# Tuning a minibinder against thioredoxin

The target is thioredoxin from Actinomycetes.

Target sequence: MAPKPVDALTETAFPDRVLAAETPVLIQFWAPWCAPCRMMTPIVEQIAEEQKGHLDVVKVNVDDEPALAIQHGVSSIPAFIVYADGERKEQWVGASPKPVLERTLAAYLR

Starting binder sequence: SPDRDRARTRARILTRIGFHIYILARYYGQITRLLAAGVESESDRELLALYIELFRLSYPEFIDQLRELAAQ

This is the structural model for those sequences.
């Protein structure tokens, strides 16, 4: 079954969708002109579907939301951030195969 | 105004160019690191091929942004 697209996150929605979230949140910073970001799209969609109810996954288009990118110090993409309990827990940069991303997320997936 | 709109467009393009520089530098750095260390394992060869492909796909988009800026 094909996974659904990941929701876009806006600066306005950030407090409710990320800071107040009851599950961990994975945020991907991306852009349509970023080839490594496009490689990650199906991977992130698969993880979002597999971890539904245990991990929320959202994406930030850096062209549309420059303030969020600046606020998080994002200077390269794809960039990934994990929030849990209203706190930024991890941040990293670069495309990776699905198992590598899953290993990074393992502490937050139960 | 048209002058203010052009300035905003140029700023957006410059920001994208900045991101592309970091993307290209990342994969260039990974490629050169692997080549300098010696590519001997199959996993090293696969990783090198991946980084070259990501660089190859990203480079034309960077050039397109440079051309778009020059057209402003």
């Amino acid at each position: 079954m094909a996974p659904k697209p990941v929701d876009a996150l806006t600066e306005t929605a950030f407090p409710d969708r990320v800071l107040a979230a009851e599950t961990p949140v994975l945020i991907q910073f991306w852009a349509p002109w970023c080839a490594p970001c496009r490689m990650m799209t199906p991977i992130v969609e698969q993880i979002a579907e597999e971890q539904k109810g245990h991990l929320d996954v959202v994406k930030v288009n850096v062209d549309d939301e420059p303030a969020l990118a600046i606020q998080h110090g994002v200077s390269s993409i794809p960039a990934f951030i994990v929030y849990a309990d209203g706190e930024r827990k991890e941040q990293w940069v670069g495309a990776s195969p699905k198992p590598v991303l899953e290993r990074t997320l393992a502490a937050y997936l139960r | 105004s048209p002058d203010r709109d052009r300035a905003r467009t140029r700023a957006r393009i410059l920001t994208r160019i900045g991101f592309h520089i970091y993307i290209l530098a990342r994969y260039y750095g990974q490629i050169t690191r692997l080549l300098a260390a010696g590519v001997e394992s199959e996993s090293d060869r696969e990783l090198l091929a991946l980084y070259i492909e990501l660089f190859r796909l990203s480079y034309p988009e960077f050039i397109d942004q440079l051309r778009e800026l020059a057209a402003q």

All structures and effects here come from comparing computed predictions, not from measurements.

## The helices facing target W33 to M39

The first variant combines I23→H and L50→M. Binder I23, on helix 1, rests against target C34 and P36, while L50, on helix 2, meets target M39. With these mutations, predicted binding weakens sharply, and the binder cannot be placed reliably. A polar histidine may suit that nonpolar patch poorly, but this variant cannot separate the two changes.

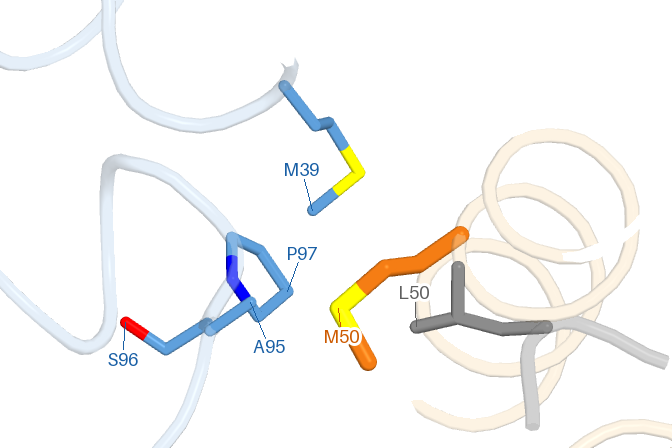
Binder L50→M, with the old side chain gray, the new one orange, and target M39, A95, S96 and P97 blue. In every panel, a dashed line is a polar contact in that particular model; the description keeps to bonds found in a majority of the models.

L57→F enlarges a binder leucine that only grazes target A35. Its predicted effect on binding, judged against the running best (still the starting design), is a large reduction. No dependable bound arrangement emerges, perhaps because there is too little room for a rigid ring.

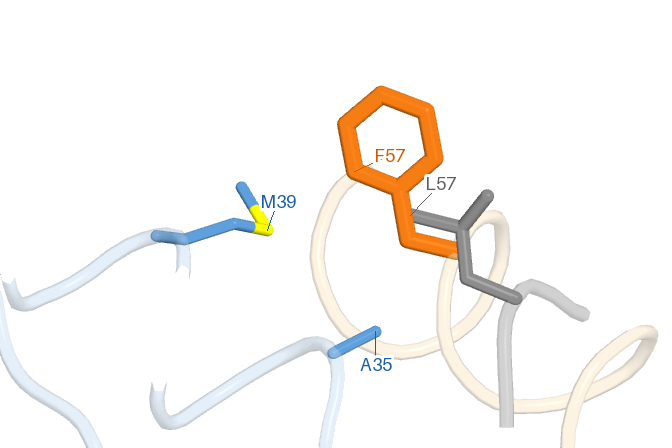
Binder L57→F beside target A35 and M39.

E61→P replaces a helix 2 glutamate that touches target W33 and forms a salt bridge with target R38. This variant is predicted to bind worse, and its placement is uncertain. Proline removes the charge and lacks the backbone NH that helices use for hydrogen bonding, so either loss could matter.

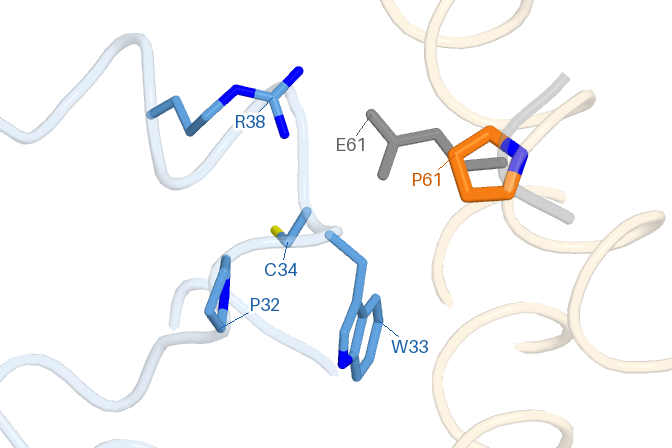
Binder E61→P with target P32, W33, C34 and R38.

Next, I23→V shortens the binder side chain against target C34 and P36, while S58→M lengthens one that brushes target A35 and P36. With this pair, modelled binding falls steeply, leaving no trustworthy complex. Lost packing at 23, crowding at 58, or both could be responsible.

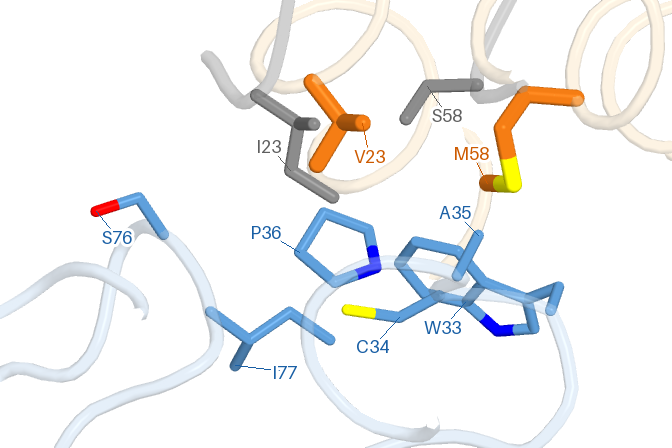
Binder I23→V and S58→M among target W33, C34, A35, P36, S76 and I77.

R16→E reverses the charge of a helix 1 arginine that lies against target W33 and pairs with target D63. The computed effect on binding is a large reduction, with no settled position for the binder. Glutamate would plausibly repel D63 and cover less of the tryptophan ring.

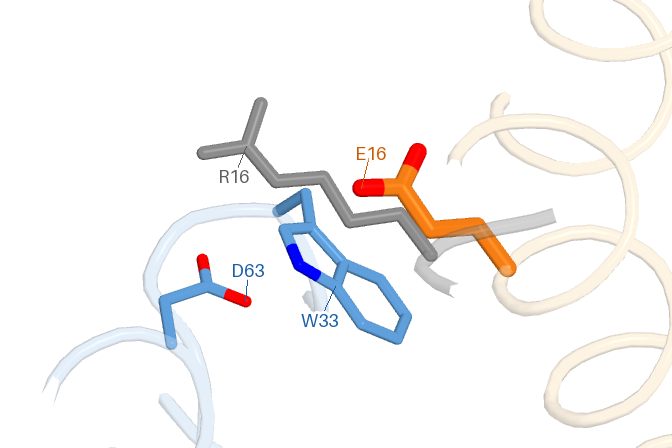
Binder R16→E near target W33 and D63.

R16→W changes that same arginine, this time together with L54→W, at a binder leucine touching target P36. The variant is expected to bind far worse, and its geometry is unresolved. Tryptophan cannot make the salt bridge and may be too bulky at either site. The starting design remains the running best.

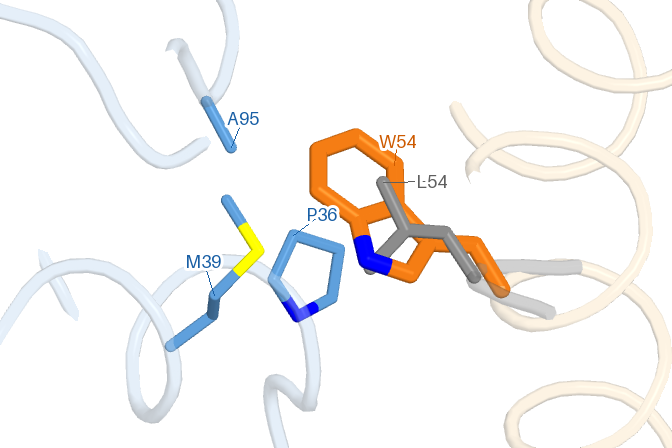
Binder L54→W near target P36, M39 and A95, with the variant overlaid on the earlier design's pose.

## The target loops at S75 and G94, and neighbouring contacts

Y22→N puts a small amide in place of a helix 1 tyrosine lying against target S75 and S76. With Y22→N, predicted binding improves greatly, and this becomes the running best. The asparagine keeps the S76 contact and hydrogen bonds to the backbone of S75. An exposed loop offers backbone groups that need partners, so a well-placed polar group probably serves better here than tyrosine's long ring.

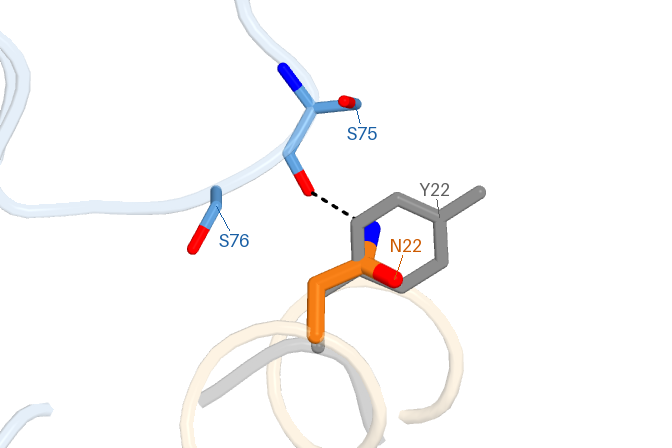
Binder Y22→N against target S75 and S76.

On that background, L54→S shrinks a binder leucine that now touches both target P36 and M39. The modelled effect on binding is a reduction. Serine still reaches P36 but loses M39, which suggests that the site needs enough nonpolar bulk to span both.

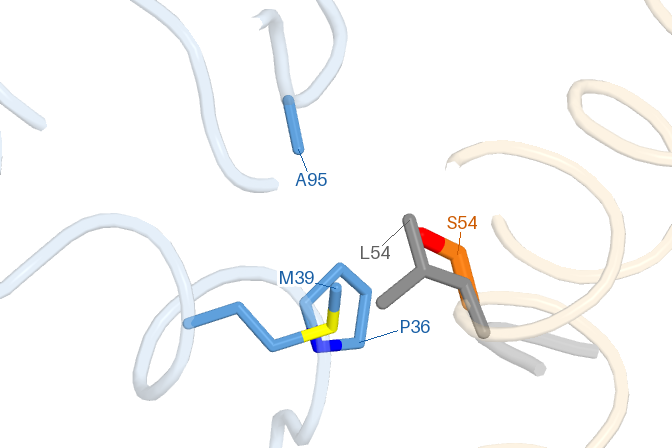
Binder L54→S with target P36, M39 and A95.

R26→S removes a binder arginine that lies along target V93 and G94 and hydrogen bonds to the V93 backbone. This variant is predicted to bind worse. Serine makes no lasting contact with the target, most likely because it is too short to cross the gap.

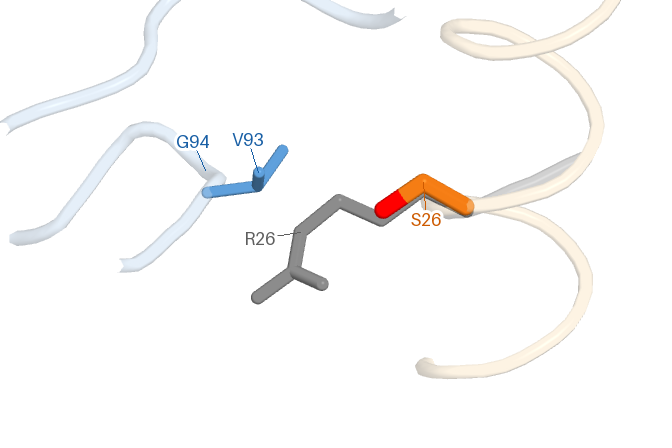
Binder R26→S opposite target V93 and G94.

F19→I and S58→V come together. Binder F19 nestles among target W33, V62 and the stretch from V74 to I77, whereas S58 only skims target A35 and P36. With both mutations, computed binding weakens greatly, and no convincing complex forms. Losing the broad aromatic contact is a likely cause, though unproven, since both new residues are also β-branched, a shape that can fit awkwardly in helices.

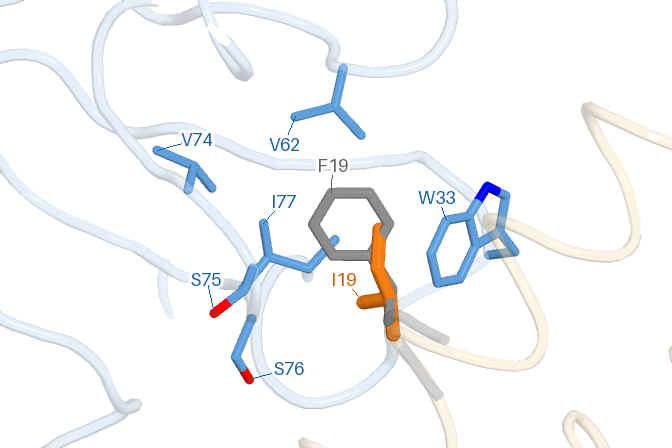
Binder F19→I amid target W33, V62, V74, S75, S76 and I77.

## Around target W33 and the flanking loops

L47→H alters a binder position with no persistent target contact, and its partner E61→M replaces the glutamate that meets target W33 and R38. Their predicted effect on binding, relative to the running best, is a reduction. H47 stays out of contact, and M61 keeps W33 but gives up the salt bridge. Binder N22 gains packing against target S75, but Y27 loses a hydrogen bond to the target A95 backbone and L54 loses target M39. The missing charge pair may contribute, although H47 cannot be excluded.

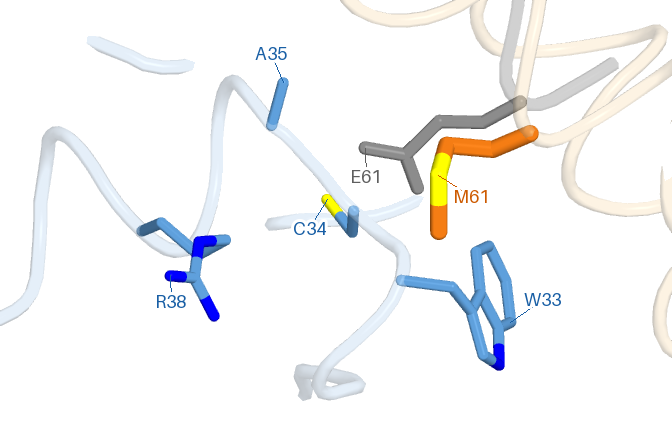
Binder E61→M beside target W33, C34, A35 and R38.

N22→H swaps the asparagine at target S75 and S76, while S58→M extends the serine at the edge of target A35 and P36. This variant is expected to bind about equally, so the running best is unchanged. H22 preserves the backbone hydrogen bond and touches both serines, M58 spreads from target W33 to P36, and binder I23 picks up W33.

In exchange, binder R26 loses target G94, Y27 loses its bond to target A95, and E61 loses its salt bridge. Gains and losses may cancel. Since M58 can be accommodated here, I23→V looks the likelier culprit in their earlier pairing, though the backgrounds differ.

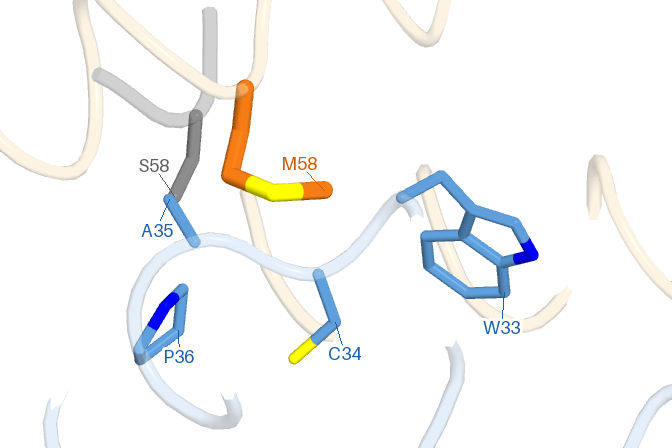
Binder S58→M alongside target W33, C34, A35 and P36.

H20→Q and R26→F both lie on helix 1, where H20 touches target W33 and R26 engages target V93 and G94. With these two, predicted binding improves, and both are carried forward. Q20 keeps the W33 contact and adds a hydrogen bond to its backbone, while binder I23 regains target C34. F26 covers V93 and G94 without arginine's hydrogen bond. Taken with the serine result, this suggests that reach and packing matter most at 26, and glycine leaves a flat surface that a ring can cover. Still, neither mutation can be credited alone.

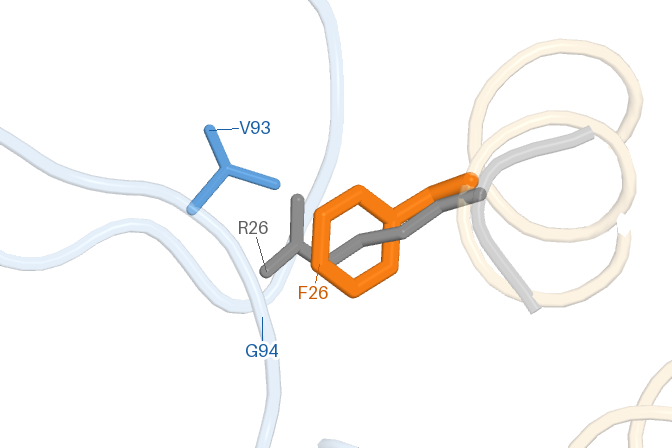
Binder R26→F against target V93 and G94.

## The nonpolar surface at target P36, M39 and P97

L54→K introduces a charge where the binder leucine spans target P36 and M39. The computed effect on binding is a large reduction, and the binder has no reliable placement. Burying a charge against these nonpolar residues is probably costly, which would explain why lysine fares worse than the small, neutral serine did.

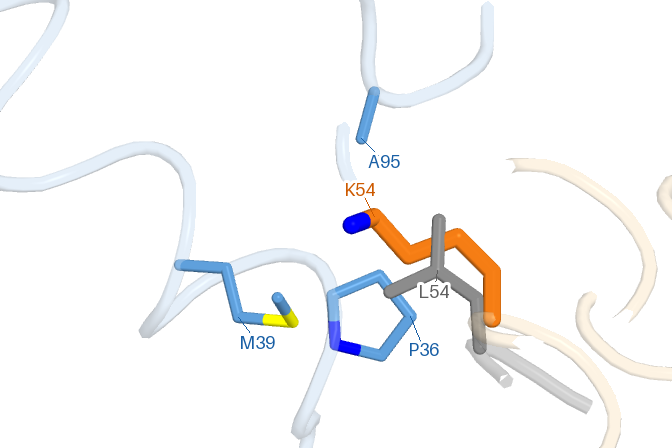
Binder L54→K near target P36, M39 and A95.

I23→M puts a flexible, unbranched chain in place of the isoleucine touching target C34, P36 and I77. The variant is predicted to bind worse, even though methionine touches the same residues. Binder Q20 loses its hydrogen bond, L54 loses target M39, E61 shifts from target W33 to A35 and its backbone, and L50 gains target S96. The contacts at 23 do not explain the result, but the different shape may nudge the neighbouring side chains out of place.

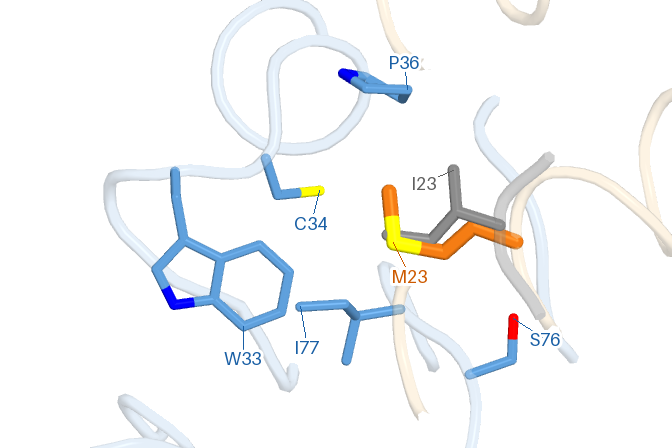
Binder I23→M among target W33, C34, P36, S76 and I77.

L50→M is now paired with Q65→S. Binder L50 contacts target M39 and P97, and Q65 only just reaches target W33. With this pair, modelled binding improves, giving a new running best. M50 keeps the same partners, and S65 has no stable target contact. Binder E61 gains a hydrogen bond to the target A35 backbone, while R16 loses its salt bridge, Q20 its hydrogen bond and I23 its contact with target C34. These contacts do not readily explain the gain, and neither mutation is isolated. The result does point to I23→H as the likelier problem in the first variant.

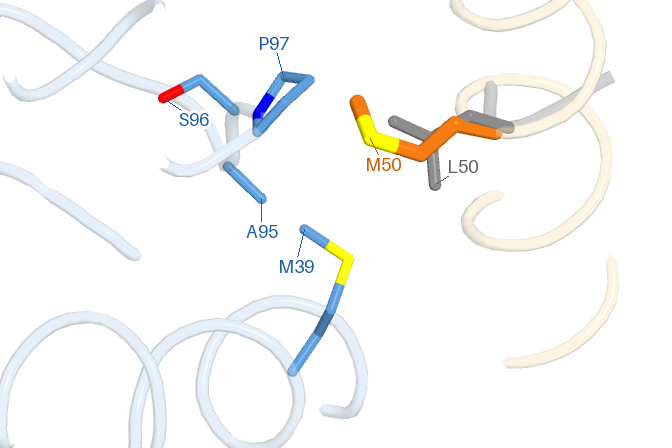
Binder L50→M with target M39, A95, S96 and P97.

## The whole interface

The best design overall carries H20→Q, Y22→N, R26→F, L50→M and Q65→S. It is predicted to bind far better than the start, with a confidently modelled interface.

Final binder sequence: SPDRDRARTRARILTRIGFQINILAFYYGQITRLLAAGVESESDRELLAMYIELFRLSYPEFIDSLRELAAQ

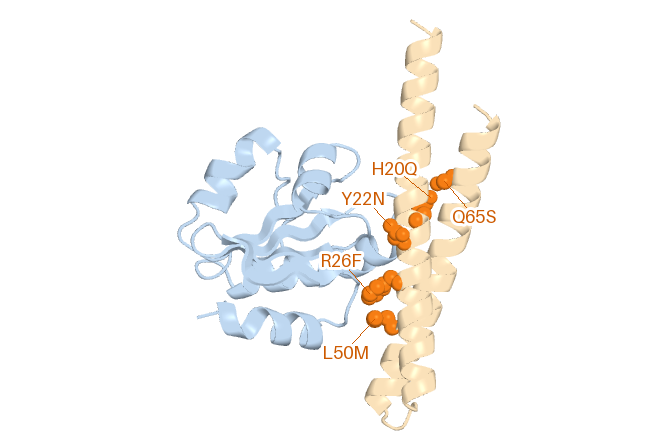
The final complex, with the target pale blue, the binder pale orange, and side chains that differ from the start as orange spheres.

On binder helix 1, the predictions favor a nonpolar centre: aromatic F19 between target W33, V62 and the V74 to I77 loop, and I23 against target P36 and I77. Beside it, they favor a compact hydrogen-bonding residue at 22 for the target S75 backbone, and a large side chain at 26 to cover target V93 and G94. Binder R16 and Q20 rest against target W33, while Y27 touches target P36 and bonds to the A95 backbone.

On helix 2, they favor medium-sized nonpolar side chains, with L47, M50, L54 and L57 along target P97, M39, P36 and A35, plus glutamate at 61 to pair with target R38.

In the binder, the predictions argue against a negative charge at 16, reshaping I23, a very short residue at 26, polar or charged residues at 54, phenylalanine at 57 and proline at 61.